The target was a DUF739 family protein from Dysosmobacter: MKIPRYGKLSARLRELGLSQTDLAYALHLSPGAISQRMQGNTAWNIEEMYRTMELCRISPEEMHIYFPDPATQRGRRSA

The starting binder was an antibody Fv: VH: DVQLQESGPGLVKPSQSLSLTCTVTGYSITSAFFSNWIRQFPGNKLEWMGYIDVSGSTYYNPSLKSRISITRDTSKNQFFLQLNSVTTEDTATYYCAIRDGYVEYWGQGTLVTVSA VL: DIVLTQSPTIMSVSPGEKVTLTCSASSSVSNRDMYWYQQKPGSSPKVWIYSASNLASGVPARFSGSGSGTSYSLTISSMEAEDAASYFCLQHGEYPPTFGGGTKLELK

The predicted pose of the binder on its target:
Amino acid sequence: MKIPRYGKLSARLRELGLSQTDLAYALHLSPGAISQRMQGNTAWNIEEMYRTMELCRISPEEMHIYFPDPATQRGRRSA
Amino acid sequence: DVQLQESGPGLVKPSQSLSLTCTVTGYSITSAFFSNWIRQFPGNKLEWMGYIDVSGSTYYNPSLKSRISITRDTSKNQFFLQLNSVTTEDTATYYCAIRDGYVEYWGQGTLVTVSA
Amino acid sequence: DIVLTQSPTIMSVSPGEKVTLTCSASSSVSNRDMYWYQQKPGSSPKVWIYSASNLASGVPARFSGSGSGTSYSLTISSMEAEDAASYFCLQHGEYPPTFGGGTKLELK
Repeated sequence: MKIPRYGKLSARLRELGLSQTDLAYALHLSPGAISQRMQGNTAWNIEEMYRTMELCRISPEEMHIYFPDPATQRGRRSA
Repeated sequence: DVQLQESGPGLVKPSQSLSLTCTVTGYSITSAFFSNWIRQFPGNKLEWMGYIDVSGSTYYNPSLKSRISITRDTSKNQFFLQLNSVTTEDTATYYCAIRDGYVEYWGQGTLVTVSA
Repeated sequence: DIVLTQSPTIMSVSPGEKVTLTCSASSSVSNRDMYWYQQKPGSSPKVWIYSASNLASGVPARFSGSGSGTSYSLTISSMEAEDAASYFCLQHGEYPPTFGGGTKLELK
């Protein structure tokens, strides 16, 4: 079973009472488009990431926790 | 204490615009996930109209299409509803509400009657 | 839009009786996204139950919520006079968020 790349973000949404659909419409994306991003099938652009962080009260210091670098998942340091 | 208060004209003529202000005290609207407008028709049916979010972005109920505009003034801690081209079917009690997680704060509502 | 149907529109209940209010959805809604509101005459709605089964702060323990998919309910184990109100379900799992038509709960 694959470990979800955005599992921490999913948990944060649940903690805050936000659905993926809430996020989709806040970003002016379809629910399908958000689902693809959450599954790791499509990339987040930087504007989408920053707006998500604002909605989810994620600080810049925490960005790597919620939007992990694929290389970090293989044990590489984040910069 | 968090309090929300709707204000604006209680009577609007058909084809004109309905404009309401929500004044928020005890809570910053820039901290609210969603600052919403909801209306309740005669007969008690509730309709979600739209929101302005923490970043200032808006989403509107498609049933209201281009008739609705929601804006805010963060320096006054207020957000606003404008509904254009009203008809008698827009007669309702209008509520503002803010959402922070699972907690919601609602105003007491203001009746707006659309009548010739 | 997801249509939420609440029946009956009015329910009269004697003190101490168990009350069950239902909310049926036209398509599946995640229970995380199903809310219940209580509204008393002359007041705005208040969140009563969030995410299908969690009581909002200050809600008496005699209230409970349950359900998933297209079928949700709010239960009062023993009716009290202060429970007389209108109850609305709301979903926000698909936009626009939509409310049920409400059930007015009256004390007999």

The site comprised helical residues R14, L16, T21, D22, Y25, A26, P31, R51, E54 and L55, and loop residues G17, L18, S19, H28 and R57. Target residues are unprefixed, while H: and L: mark the binder's heavy and light chains, each numbered sequentially. All structures and binding outcomes were predicted from models of the complex, not measured.

## Trial 1: CDR-L3 positions 92 and 93

L:H92K+L:G93W replaced a histidine hydrogen-bonded to D22 and a glycine that grazed T21. The pair was predicted to boost binding over the starting design and became the current lead. L:K92 lay loosely against T21 and D22, L:W93 brushed T21, Y25 and P31, and the H:T58 backbone gained a hydrogen bond to H28. Positive charge near D22 or broader coverage may have helped, but neither substitution was isolated.

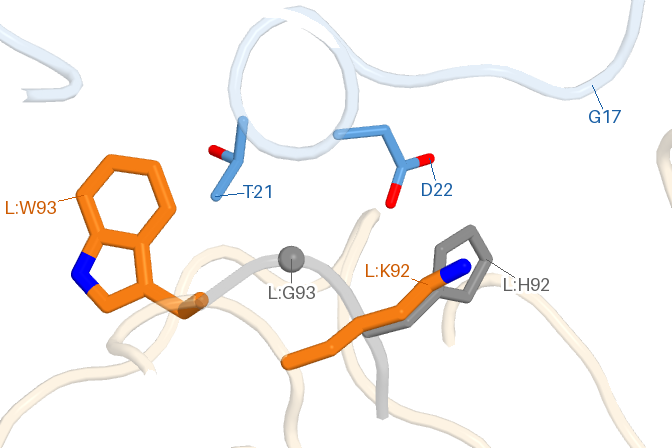
L:H92K+L:G93W near G17, T21 and D22, with old side chains gray, new ones orange and target residues blue. Here and below, any dashes link polar atoms that lie close in one sampled model; the text counts only contacts that most of the models share.

## Trial 2: CDR-H2 positions 53 and 57

In the current lead, H:D53 skimmed A26 and H:S57 hydrogen-bonded to R51. With H:D53E+H:S57L, computed binding went down, and the pair was discarded. The glutamate still skimmed A26, whereas leucine only packed against R51. Losing a polar partner for that arginine was one possible cause.

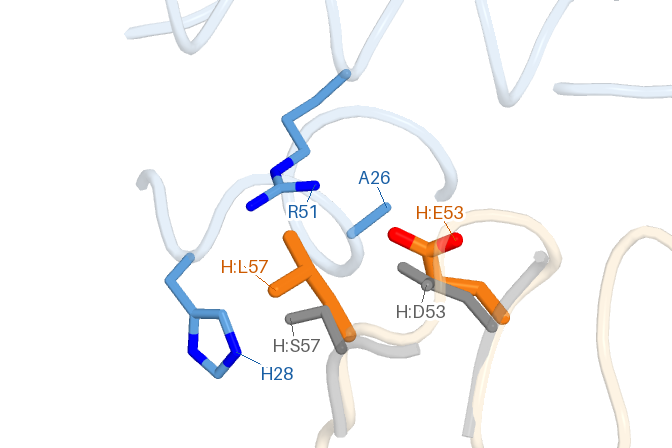
H:D53E+H:S57L with A26, H28 and R51.

## Trial 3: CDR-H2 position 59

H:Y59N removed a ring that rested on Y25 and H28. The substitution was predicted to be neutral and was not kept. Asparagine hydrogen-bonded to the Y25 backbone, perhaps offsetting the lost packing.

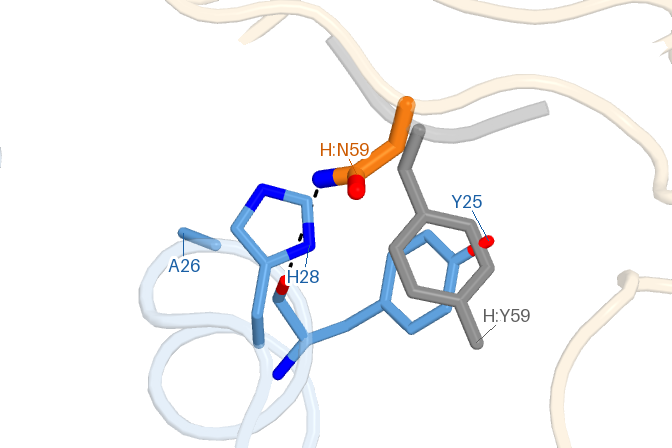
H:Y59N with Y25, A26 and H28.

## Trial 4: CDR-L3 position 94

L:E94N neutralized a glutamate in slight contact with Y25. The modelled interface improved, making this the current lead. Asparagine remained peripheral, but the neighboring L:W93 gained a backbone hydrogen bond to Y25, suggesting an indirect benefit through the loop's conformation.

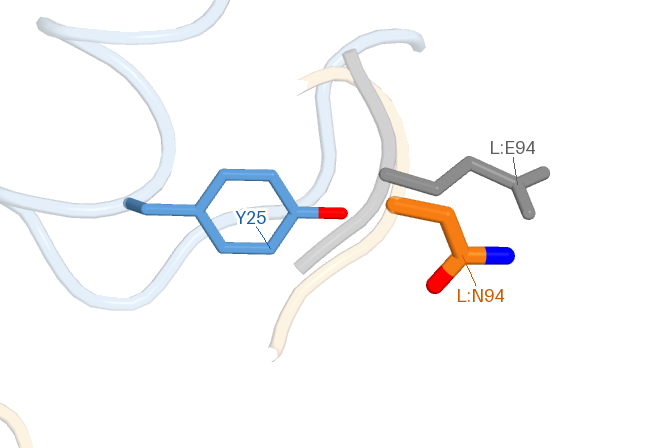
L:E94N beside Y25.

## Trial 5: CDR-H1 and CDR-L1

H:F33L+L:R32G altered a phenylalanine packed against L16, L18, L55 and R57, and an arginine that grazed L18 and S19. The predicted effect was negative, so the current lead stood. Leucine only brushed the three target leucines, glycine made no stable contact, and L:W93 lost its bond to Y25. Poorer coverage of the leucine patch may have contributed, although the two effects could not be separated.

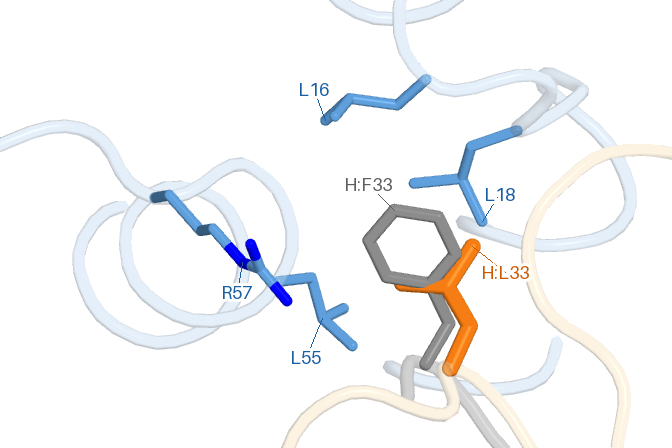
H:F33L with L16, L18, L55 and R57.

## Trial 6: CDR-H3 and CDR-L3

H:D100 formed a salt bridge with R57, while L:Y95 packed on Y25 and bonded to it through the backbone. H:D100S+L:Y95M was predicted to diminish binding sharply and was rejected. Methionine kept both Y25 contacts, but serine lost R57. H:S55 gained a hydrogen bond to R51, while heavy-chain packing on L18, E54 and L55 receded. The missing salt bridge was a plausible cause, though not an isolated one.

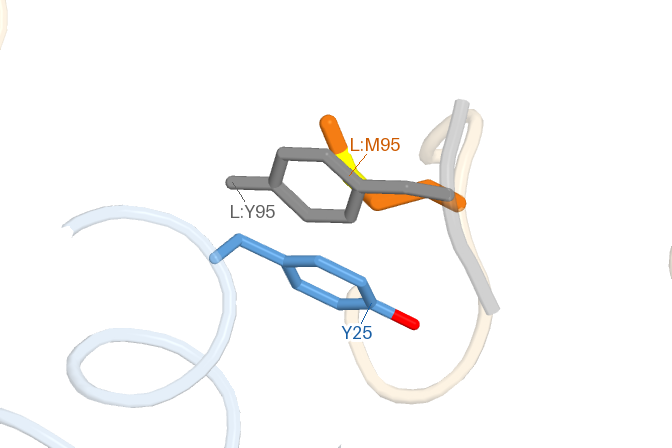
L:Y95M beside Y25.

## Trial 7: CDR-H1 position 27

H:Y27H exchanged a tyrosine at the fringe of R57. Computed binding was essentially unchanged, and the tyrosine stayed. Histidine had no persistent target contact and H:F33 lost its packing on L55, but neither seemed to matter much.

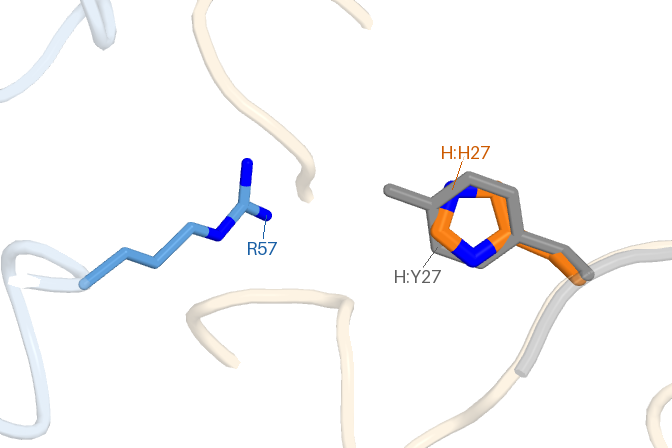
H:Y27H near R57.

## Trial 8: CDR-H1 and CDR-L3

H:F34L+L:Y95W changed the rings lying against L18 and D22, and against Y25, respectively. The pair was predicted to be strongly deleterious and was dropped. No reliable binding pose emerged, so new contacts could not be assigned. Shrinking one side chain while enlarging the other may have spoiled the fit.

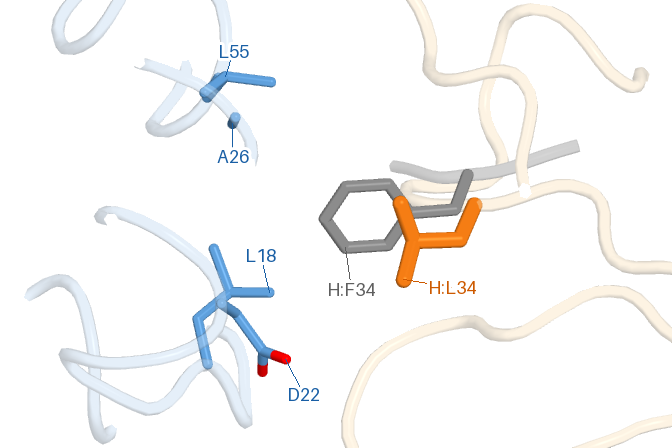
H:F34L with L18, D22, A26 and L55.

## Trial 9: CDR-L3 position 95

L:Y95F removed only the hydroxyl from the tyrosine packed on Y25. Computed binding fell steeply, leaving the current lead in place. The complex could not be modelled with confidence. The hydroxyl appeared important, though the lead's contacts did not explain why: its hydrogen bond to D22 in the starting design was no longer evident.

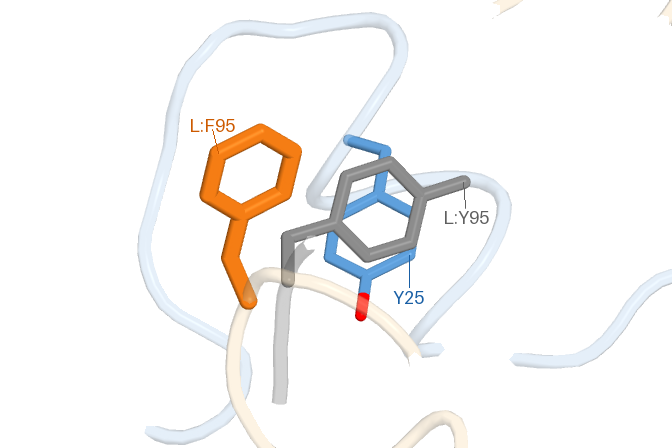
L:Y95F beside Y25.

## Trial 10: CDR-H3 positions 99 and 101

H:R99 formed a salt bridge with D22 and a hydrogen bond to the G17 backbone, while H:G101 grazed L16 and G17. For H:R99G+H:G101Y the predicted effect was strongly negative, and neither was retained. No dependable pose was found. Loss of the arginine's two anchors, crowding by the tyrosine, or both could have been responsible.

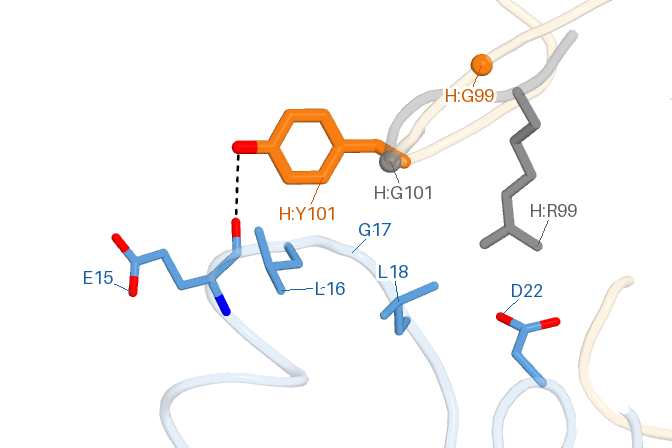
H:R99G+H:G101Y with L16, G17, L18 and D22.

## Trial 11: CDR-H1 position 33

H:F33H replaced the ring that covered L16, L18, L55 and R57. It was predicted to be beneficial and became the current lead. Histidine packed on just L18 and L55, and H:S55 lost its packing on E54, so the contacts did not account for the gain. A flat but more polar ring might suit a leucine patch bordered by charged residues.

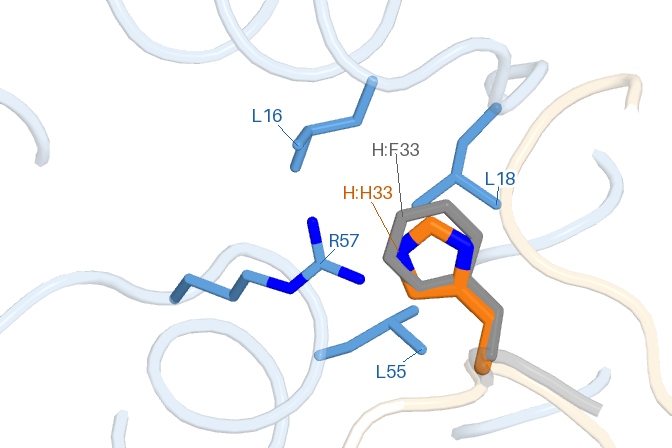
H:F33H with L16, L18, L55 and R57.

## Trial 12: CDR-H3 positions 102 and 103

H:Y102K+H:V103K replaced a tyrosine resting on G17 and a valine with no steady target contact. The predicted effect was negligible, and the pair was not adopted. H:K102 still packed on G17, and H:K103 stayed clear of the target. A salt bridge from H:D53 to R51 appeared and L:R32 no longer sat near the like-charged R14, perhaps balancing the loss of a salt bridge that L:K92 made with D22 in the current lead.

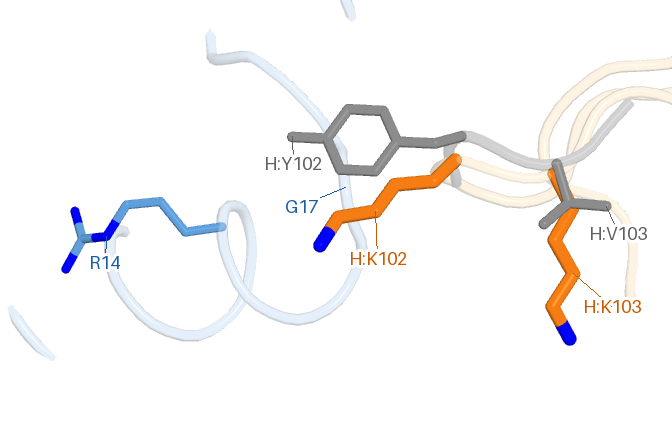
H:Y102K+H:V103K with R14 and G17.

## Trial 13: CDR-H2 position 51

H:Y51F deleted a hydroxyl that hydrogen-bonded to the A26 backbone. The modelled interface deteriorated, and tyrosine was retained. Phenylalanine merely brushed Y25 and A26, suggesting that this position's value lay in the hydrogen bond.

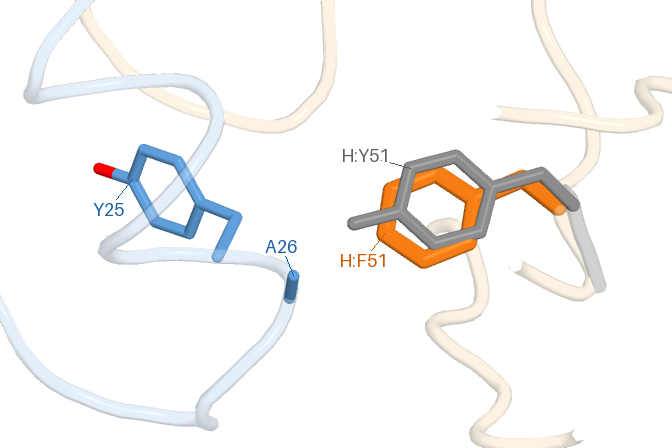
H:Y51F with Y25 and A26.

## Trial 14: CDR-H2 position 57

H:S57D put an acid in place of the serine bonded to R51. Computed binding held about level, so the current lead was unchanged. Aspartate packed against R51 and hydrogen-bonded to H28. One polar contact apparently stood in for another, which leucine could not have offered in trial 2.

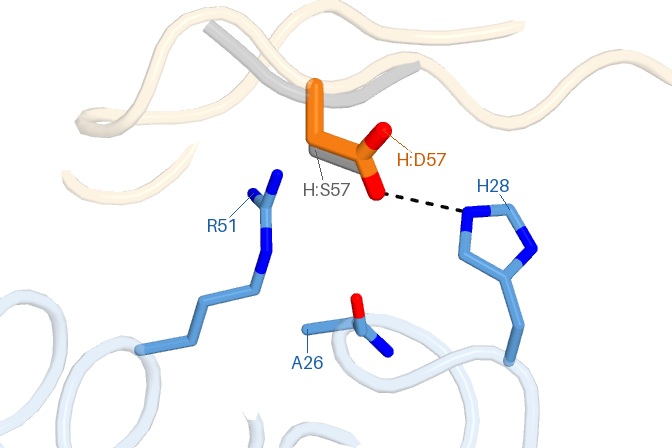
H:S57D with A26, H28 and R51.

## Trial 15: CDR-L3 position 95

L:Y95G stripped away the side chain that packed on Y25. It was predicted to diminish binding severely and was set aside. The backbone bond to Y25 survived and L:W93 gained one to T21, but the packing vanished, as did the contacts of H:Y51 with A26 and of H:T58 and H:Y59 with H28. The tyrosine may therefore also have helped to position CDR-H2.

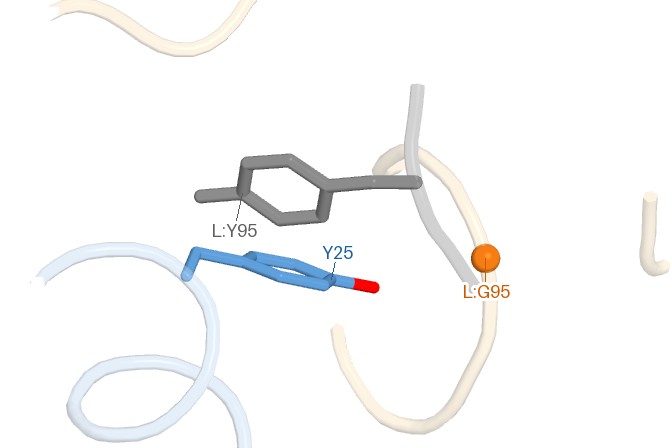
L:Y95G beside Y25.

## Trial 16: CDR-H3 position 102

H:Y102K alone replaced the ring lying on G17. It was predicted to be neutral and was not carried forward. Lysine preserved the packing, presumably through its aliphatic stem.

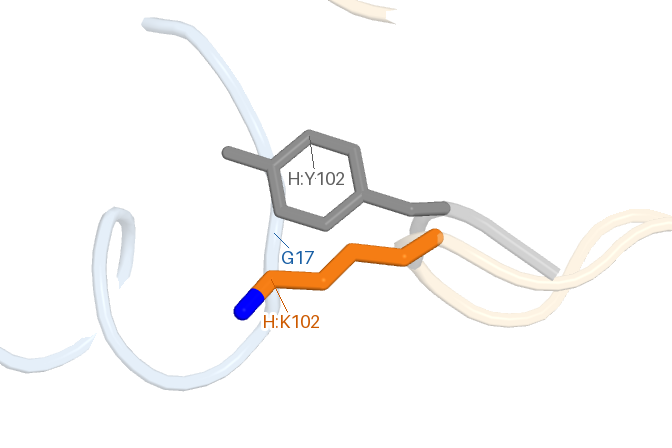
H:Y102K beside G17.

## Trial 17: CDR-H3 position 103

H:V103K alone changed a residue without lasting target contact. Computed binding scarcely moved, and valine was kept. Lysine likewise made no stable contact. H:Y102 gained a hydrogen bond to the R14 backbone and L:R32 no longer lay close to R14, possibly offsetting the loss of the L:K92 salt bridge with D22.

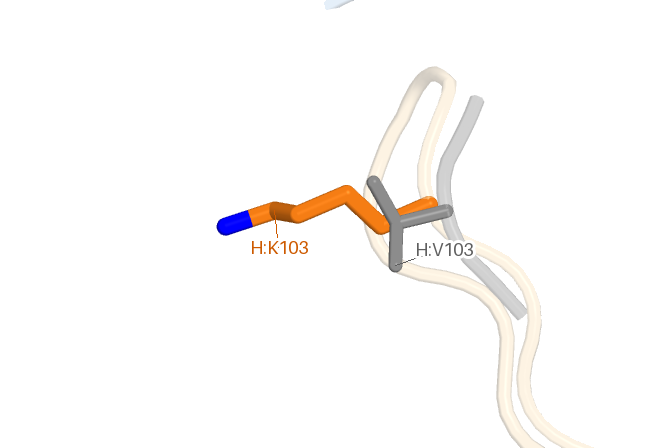
H:V103K, with no target residue close enough to be drawn.

## The resulting design

The best design combined L:H92K+L:G93W+L:E94N+H:F33H. Its interface was modelled with confidence, and it was predicted to bind far better than the start.

Its sequence was: VH: DVQLQESGPGLVKPSQSLSLTCTVTGYSITSAHFSNWIRQFPGNKLEWMGYIDVSGSTYYNPSLKSRISITRDTSKNQFFLQLNSVTTEDTATYYCAIRDGYVEYWGQGTLVTVSA VL: DIVLTQSPTIMSVSPGEKVTLTCSASSSVSNRDMYWYQQKPGSSPKVWIYSASNLASGVPARFSGSGSGTSYSLTISSMEAEDAASYFCLQKWNYPPTFGGGTKLELK

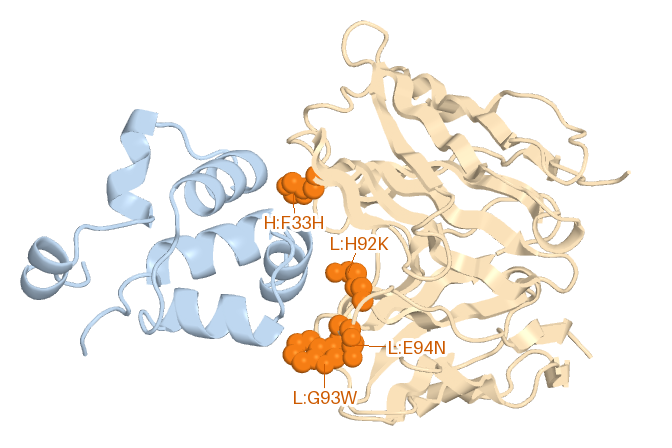
The final complex, with the target pale blue, the binder pale orange and side chains that differ from the start as orange spheres.

The predictions favored tyrosine at L:Y95 against Y25 and at H:Y51, whose hydroxyl reached the A26 backbone. They also favored positive charges facing D22 (H:R99, L:K92), an acid facing R57 (H:D100) and a ring at H:F34, although these were changed only in pairs. Histidine was preferred at H:33, over L18 and L55, and neutral asparagine at L:94, next to the bulky L:W93. Small polar residues suited H:57 near R51, while H:27, H:59, H:102 and H:103 tolerated the alternatives tried.

The models argued against removing the hydroxyl at H:Y51 or L:Y95, and every variant that replaced L:Y95 fared much worse. Less certainly, they disfavored leucine at H:33, H:34 or H:57, and giving up the heavy-chain salt bridges to D22 and R57.